The target is an anti-anti-sigma factor from Streptomycetaceae, or possibly one domain of it: MSQVSFAVRRGGGGAGPVVLALTGDIDRDESVVLAEAAASVGEGDRDLRVDLSGVRFMDSSGLHFLVALRNEAEARGARFSLSGVRPQAARLVRLVGLEDFLGLPPETRSA

The starting binder is a nanobody of 113 residues: DVQLQASGGGSVQAGGSLRLSCVASQNISSSYMMGWYRQVPGSQRERVALILLGTAVYAGSVEGRFTISRDNAKNSIYLQMNNLKPEDSAVYYCRAININDYWGQGTQVTVSS

Predicted complex (target, then binder):
């Protein structure tokens, strides 16, 4: 049924960001899992980092999810960041021009 | 294939308003991201506004002045541009994206001081 799962890490001591790690492919069929993930990290004043290292593919539903999380974090005064963005997801973010909005690191070329 | 027809460009004095329209040739699934991009000669196209499942994202330079909206009954999106500035002068393109990537033809916006 769901092609994606998530885990939430809050770190010892209460400092640092909440980490939402996603694993699997994200498309429009994953809305229930994504809603559960959003609810799990939507409380408190802690910053949010979304770890996409386990995400090989995402579509516009994934982008919408990231935009929503970013907006919700900023509304409560928290910072939003991404880590582990794989090439396909990075290409999609850059394709639509959301790299600065979502905080995607500059593309690194191997020389 | 989806074809996009952009219109509504023109010349206006700074501080004025324009409304761009983009009509799709067929119904567009709500899964499509829809947006407006602009290009000044010699530069890459830049995102002006993007609408994803009802959520809008704007370039910082236009936030508070531009509004993207979608009318599913007319297979259309719009860009309301208020308080226009000379730096908003560009060719504006509409775009529809999911697994496919469709561009409309451009419509020129020229803002004089």
């Amino acid at each position: 049924m769901s092609q994606v799962s998530f885990a939430v890490r809050r770190g010892g001591g209460g400092a640092g960001p909440v980490v939402l790690a996603l694993t699997g492919d994200i498309d429009r069929d994953e809305s229930v899992v994504l809603a559960e993930a959003a609810a799990s990290v939507g409380e408190g004043d802690r910053d949010l980092r979304v770890d996409l290292s386990g995400v090989r593919f995402m579509d516009s539903s994934g982008l919408h999810f990231l935009v929503a999380l970013r907006n919700e974090a900023e509304a409560r005064g928290a910072r939003f960041s991404l880590s582990g963005v794989r090439p396909q997801a990075a290409r999609l973010v850059r394709l639509v021009g959301l790299e600065d909005f979502l905080g995607l690191p500059p593309e690194t070329r191997s020389a | 294939d989806v074809q996009l027809q952009a219109s509504g460009g023109g010349s206006v004095q700074a501080g004025g308003s324009l409304r761009l329209s983009c009509v799709a040739s067929q119904n567009i699934s709500s899964s499509y991201m829809m947006g407006w991009y602009r290009q000044v000669p010699g530069s890459q196209r830049e995102r002006v506004a993007l609408i994803l499942l009802g959520t809008a994202v704007y370039a910082g330079s236009v936030e508070g002045r531009f509004t993207i909206s979608r009318d599913n009954a007319k297979n259309s999106i719009y860009l309301q541009m208020n308080n226009l500035k000379p730096e908003d002068s560009a060719v504006y393109y509409c775009r529809a994206i999911n697994i496919n990537d469709y561009w409309g033809q451009g419509t020129q916006v020229t803002v004089s001081s």

The site includes the target's helical residues Ser60, Leu63, His64, Val67, Leu95 and Val96, along with Gly97, Leu98 and Phe101 in a loop. The nanobody meets this largely hydrophobic surface with its three binding loops, CDR1 to CDR3, and with framework residues Tyr37 and Arg47. Numbering runs sequentially along each chain and follows no antibody scheme.

Every structure and outcome here is a computational prediction, and nothing has been measured. Each trial changes the nanobody and is compared with the reference, the best design so far, which at first is the starting sequence.

What happens with p.Leu50Thr, at a CDR2 leucine that rests on the target's Val96 and Leu98? The variant ranks far lower, and no reliable binding pose emerges. Threonine is shorter and carries a hydroxyl, so it probably leaves a gap and puts a polar group against two hydrocarbon side chains.

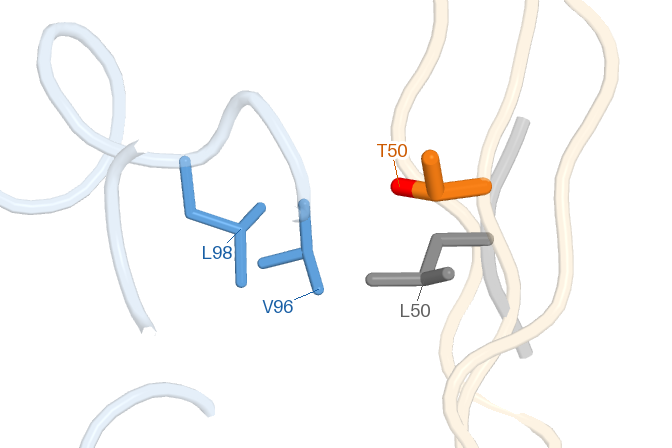
The p.Leu50Thr change beside Val96 and Leu98, with the old side chain in gray, the new one in orange and target residues in blue. Here and below, any dashes link polar atoms that lie close in one sampled model; the discussion ignores those that don't recur across predictions.

How does p.Leu53Ile fare, where the CDR2 leucine lies against the target's His64? It ranks lower, and its placement on the target is uncertain. The two residues are equal in size and similarly hydrophobic, which points to shape: isoleucine branches at the beta carbon, next to the backbone, and may fit this part of the loop less easily.

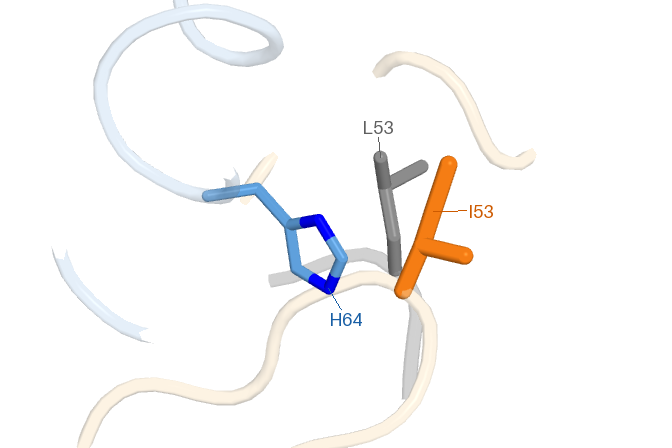
The p.Leu53Ile variant overlaid on the reference pose, near target His64.

In CDR1, Met33 touches the target's Ser60, Leu63 and Val96, so what does p.Met33Ala do? The design ranks lower and lacks a dependable pose. Methionine's long, flexible side chain bridges two helical stretches of the target, a distance that alanine's methyl group is unlikely to cover.

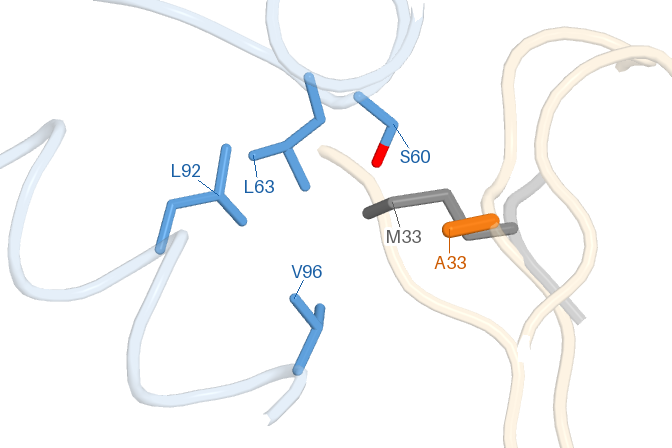
The p.Met33Ala change with target Ser60, Leu63, Leu92 and Val96.

What comes of p.Leu50Thr + p.Leu53Glu, replacing the leucine on the target's Val96 and Leu98 and the one on its His64? Together they rank far lower, with no trustworthy model of the complex. Thr50 had a similar effect alone and could account for the whole drop, so this trial says little about glutamate at 53.

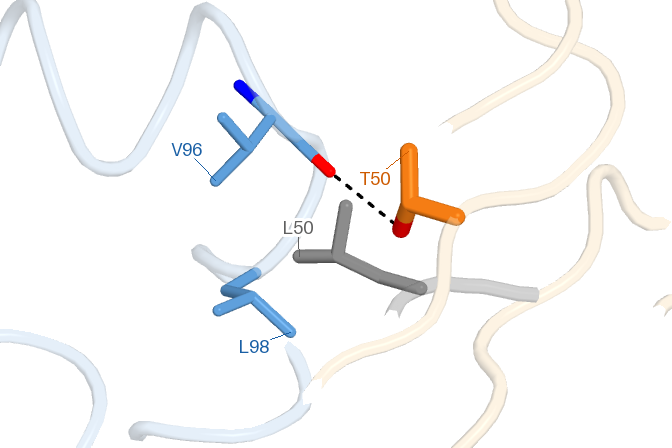
The p.Leu50Thr change of this pair, beside target Val96 and Leu98.

And p.Leu53Glu + p.Arg95Lys, which replaces the leucine on the target's His64 and a CDR3 arginine that hydrogen bonds to the backbone of its Leu95? This pair ranks higher and becomes the reference. Glu53 still lies against His64, and Lys95 keeps the backbone bond. The binder's Ile97 and Asp101 now touch target Leu95, while its Leu52 loses contact with target Leu63. Glutamate may suit the polar surroundings of His64, and the slimmer lysine may let CDR3 settle closer, but neither change is isolated, so the credit belongs to the pair.

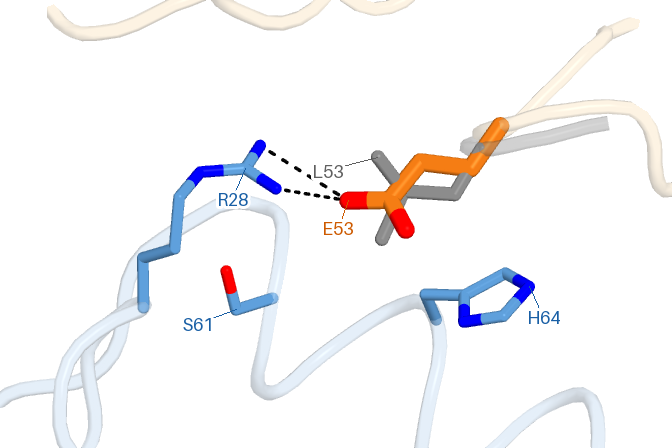
The p.Leu53Glu change with target Arg28, Ser61 and His64.

With Glu53 and Lys95 carried forward, how does p.Met33His affect the residue that started out against the target's Ser60, Leu63 and Val96? The result ranks far lower, and the nanobody cannot be placed with confidence. Histidine restores much of the bulk that alanine lacked, but as a rigid, polar ring. The position seems to need flexibility and nonpolar character as well as size.

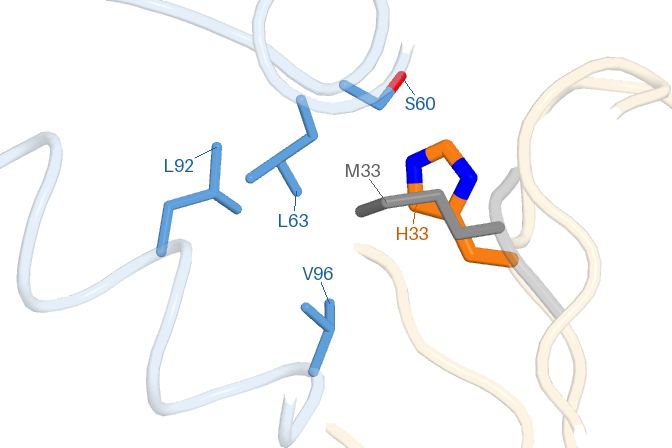
The p.Met33His change among target Ser60, Leu63, Leu92 and Val96.

Where does p.Leu52Ala lead, given that this CDR2 leucine contacts the target's His64 and Val67? It ranks far lower and yields no convincing pose. Those target residues lie about a helical turn apart, and leucine can cover both. Trimming it to a methyl group probably leaves that face of the helix poorly packed.

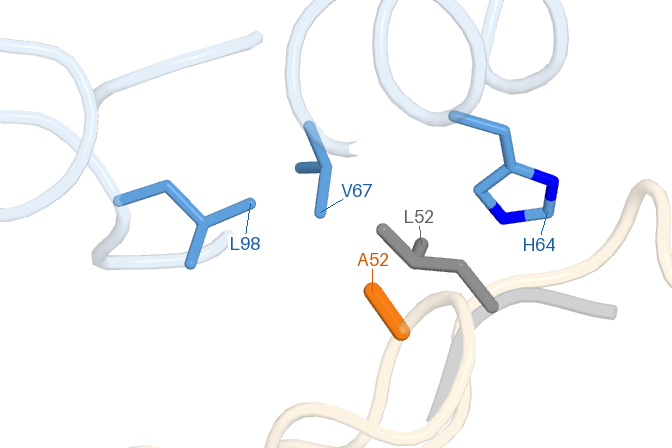
The p.Leu52Ala change near target His64, Val67 and Leu98.

What about p.Val57Pro + p.Ile97Trp, at a CDR2 valine touching the target's Leu98 and Phe101 and a CDR3 isoleucine touching its Leu95 and Val96? The combination ranks far lower, leaving the pose unresolved. Proline restricts the backbone and removes an amide hydrogen, while tryptophan needs much more room than isoleucine. Either could disrupt the fit, and the trial cannot separate them.

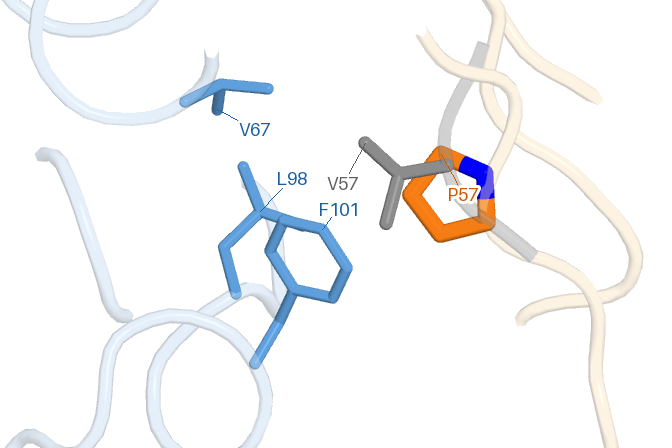
The p.Val57Pro change with target Val67, Leu98 and Phe101.

What is the effect of p.Glu53Tyr, at the glutamate lying against the target's His64? The variant ranks about level with the reference, which keeps Glu53. Tyrosine maintains the His64 contact and also reaches target Ser61, without a clear benefit. The position apparently has room for a large side chain and does not depend on a negative charge.

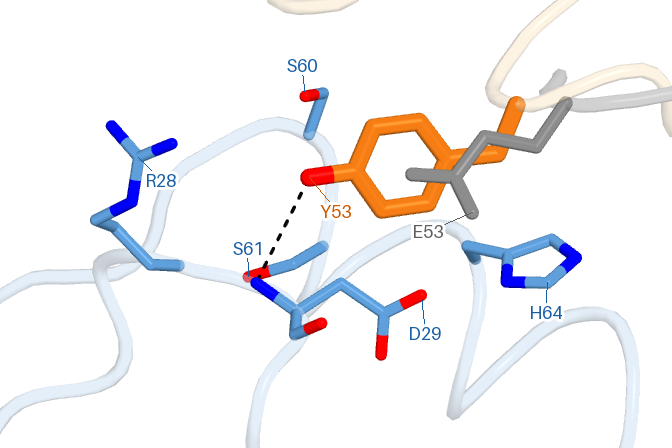
The p.Glu53Tyr change with target Arg28, Asp29, Ser60, Ser61 and His64.

How does the design respond to p.Ile97Phe, where the CDR3 isoleucine sits on the target's Leu95 and Val96? It ranks lower. Phe97 still touches Val96 but no longer meets Leu95. A flat ring probably follows these neighboring branched side chains less closely than isoleucine does, so a bigger hydrophobic residue ends up covering less of the target.

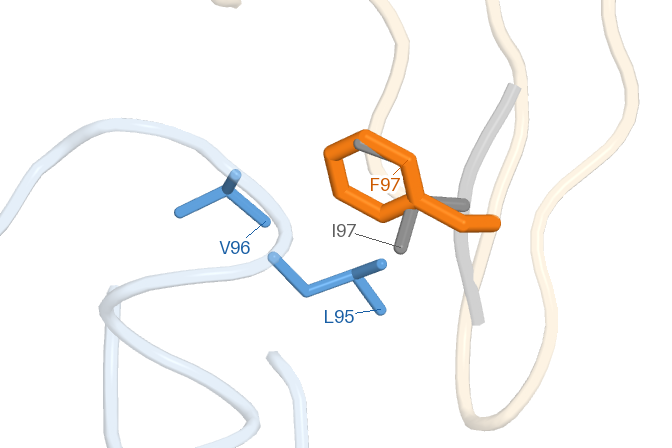
The p.Ile97Phe change beside target Leu95 and Val96.

What follows from p.Leu50Asn, again at the leucine on the target's Val96 and Leu98? The design ranks far lower, without a credible bound arrangement. Asparagine has roughly leucine's branching pattern but ends in an amide. Burying that group would cost it hydrogen bonds to water that these target side chains cannot replace, which suggests that polarity matters here as well as shape.

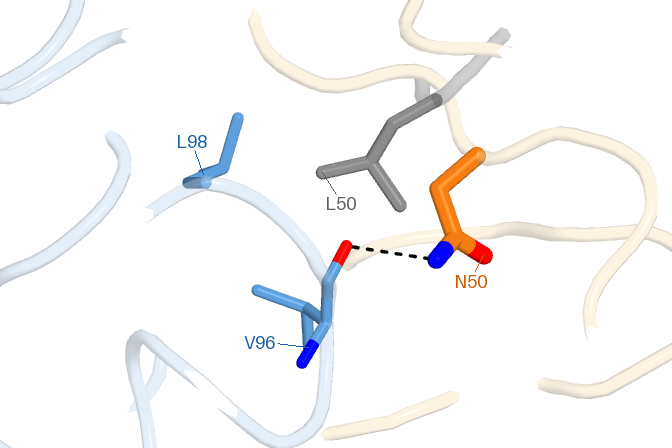
The p.Leu50Asn change beside target Val96 and Leu98.

Glu53 lies against the target's His64 and the CDR2 residue Thr55 hydrogen bonds to it, so what does p.Glu53Leu + p.Thr55Ile bring? The pair ranks far lower, and no pose is well supported. Isoleucine lacks the hydroxyl with which threonine can bond to histidine. Since the starting design binds in the model with Leu53, the loss of that hydroxyl is a plausible cause, although Ile55 is not tested alone.

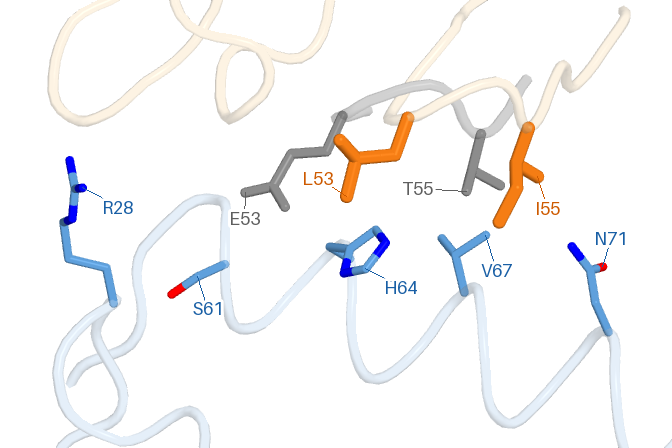
The p.Glu53Leu + p.Thr55Ile changes with target Arg28, Ser61, His64, Val67 and Asn71.

How does p.Leu50Trp compare, putting a large aromatic residue where leucine meets the target's Val96 and Leu98? It ranks far lower, and the prediction settles on no firm pose. Tryptophan offers plenty of nonpolar surface, but its double ring is probably too bulky for the space. Alongside threonine and asparagine, it suggests that position 50 needs both hydrophobicity and the right volume.

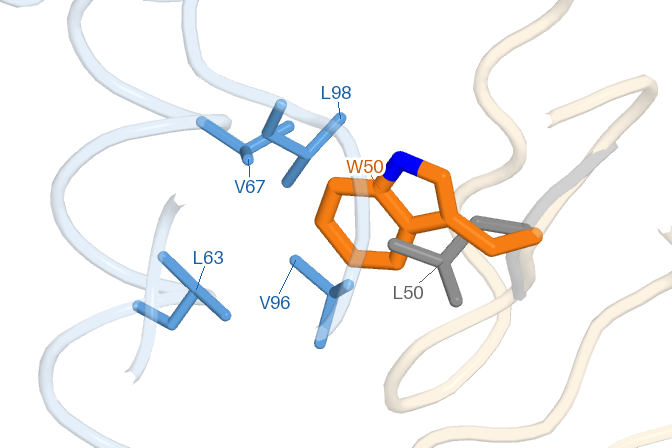
The p.Leu50Trp variant overlaid on the reference pose, with target Leu63, Val67, Val96 and Leu98.

What does p.Val57Ile do at the valine that touches the target's Leu98 and Phe101? This one ranks higher, and Ile57 joins the reference. It keeps both contacts and reaches target Val67, which Val57 had touched in the starting design. Elsewhere, the binder's Leu52 regains target Leu63 as Met33 loses it, and Glu53 forms a hydrogen bond to target Ser60. One extra carbon probably fills the hydrophobic patch better while preserving valine's branching.

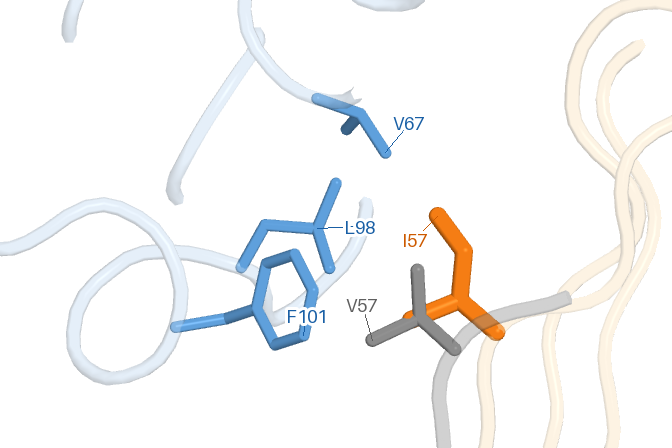
The p.Val57Ile change with target Val67, Leu98 and Phe101.

With Ile57 in place, how does p.Leu50Thr fare at the leucine that covers the target's Val96 and Leu98? Once more it ranks far lower, with the binding mode in doubt. Ile57 also touches Leu98, but its added bulk does not appear to make up for a short, polar residue at 50.

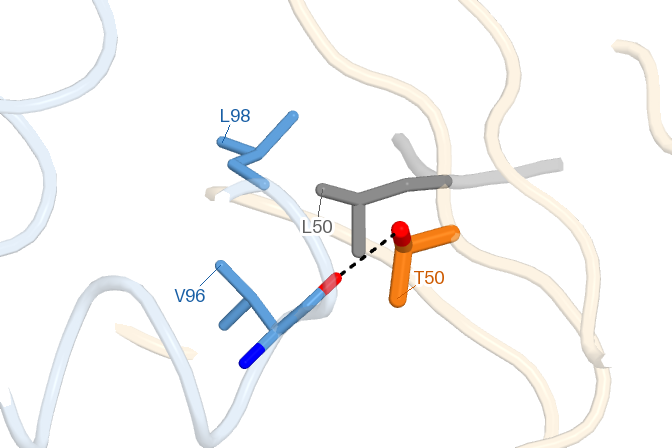
The p.Leu50Thr change in the Ile57 design, beside target Val96 and Leu98.

Glu53 now hydrogen bonds to the target's Ser60 and also touches Ser61 and His64, so what happens with p.Glu53Thr? The variant ranks far lower and has no reliable pose. Threonine can form hydrogen bonds but may be too short to reach these partners. It is also beta-branched, like the isoleucine tried here earlier, whereas leucine, glutamate and tyrosine are not, and each appears in a design with a usable pose.

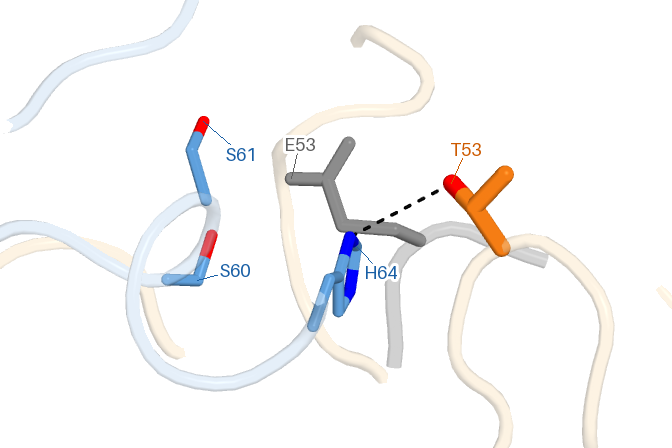
The p.Glu53Thr change with target Ser60, Ser61 and His64.

What results from p.Met33Tyr + p.Asp101Leu, replacing the methionine on the target's Ser60 and Val96 and the CDR3 aspartate against its Leu95? The design ranks far lower, and the complex cannot be modelled convincingly. Tyrosine puts a rigid ring at 33, where histidine fared badly. Leucine might seem a good partner for Leu95, but losing aspartate could alter the shape of CDR3 or its pairing with the binder's Lys95. The blame cannot be assigned to either change.

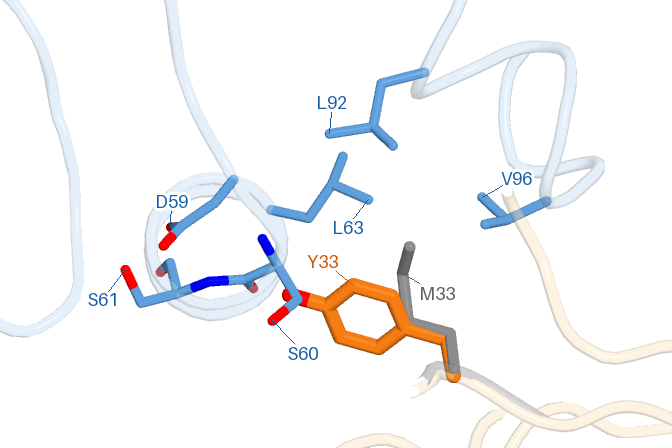
The p.Met33Tyr change overlaid on the reference pose, with target Asp59, Ser60, Ser61, Leu63, Leu92 and Val96.

And what of p.Leu52Ile, at a leucine that now contacts the target's Ser60, Leu63 and His64? It ranks higher and becomes the reference. Ile52 touches the same residues, so its own contacts do not explain the gain. Nearby, the binder's Met33 recovers target Leu63, and Glu53 adds a hydrogen bond to the backbone of target Ser61. Isoleucine keeps the bulk that alanine lacked, and its different branching may help its neighbors settle against the helix.

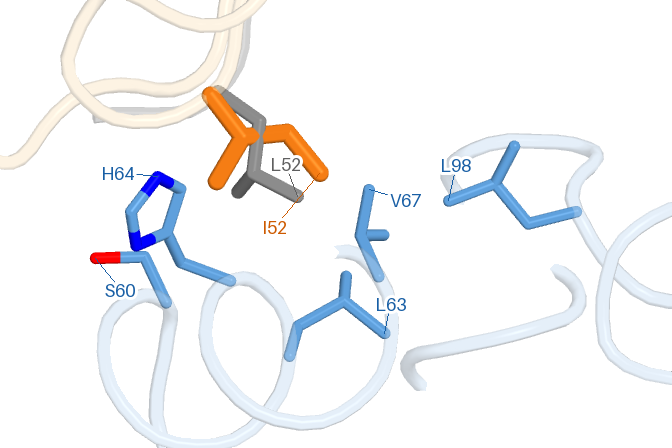
The p.Leu52Ile change with target Ser60, Leu63, His64, Val67 and Leu98.

The best design overall carries p.Leu52Ile + p.Leu53Glu + p.Val57Ile + p.Arg95Lys. It ranks far higher than the start, although its predicted interface is only moderately confident.

Its sequence is: DVQLQASGGGSVQAGGSLRLSCVASQNISSSYMMGWYRQVPGSQRERVALIIEGTAIYAGSVEGRFTISRDNAKNSIYLQMNNLKPEDSAVYYCKAININDYWGQGTQVTVSS

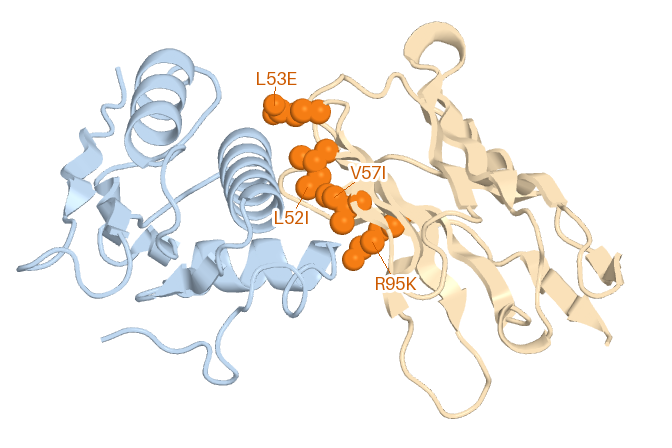
The whole final complex, with the target in pale blue, the binder in pale orange and the side chains that differ from the start as orange spheres.

For this target, the predictions favor a core of medium-sized nonpolar side chains. The binder's Leu50 covers target Val96 and Leu98, and a flexible Met33 bridges Ser60, Leu63 and Val96. Isoleucine suits position 52 against target Ser60, Leu63 and His64, position 57 against Val67, Leu98 and Phe101, and position 97 against Leu95 and Val96.

Around that core, the favored design places polar partners. Its Thr55 hydrogen bonds to target His64, and Glu53 to Ser60 and the Ser61 backbone, though tyrosine at 53 did about as well in an earlier reference. Its Lys95, Tyr37 and Arg47 bond to the target backbone at Leu95, Val96 and Gly97 respectively, while the backbone of its Ser31 bonds to target Ser60. Positions 31, 37 and 47 are never varied, so their importance is untested.

The predictions disfavor polar or oversized residues at 50, alanine at 33 or 52, histidine at 33, beta-branched residues at 53 and phenylalanine at 97. Tyr33, Ile55, Pro57, Trp97 and Leu101 call for caution, but each is seen only alongside another change. Within the core, the modelled gains come from small adjustments of shape that keep the side chain hydrophobic.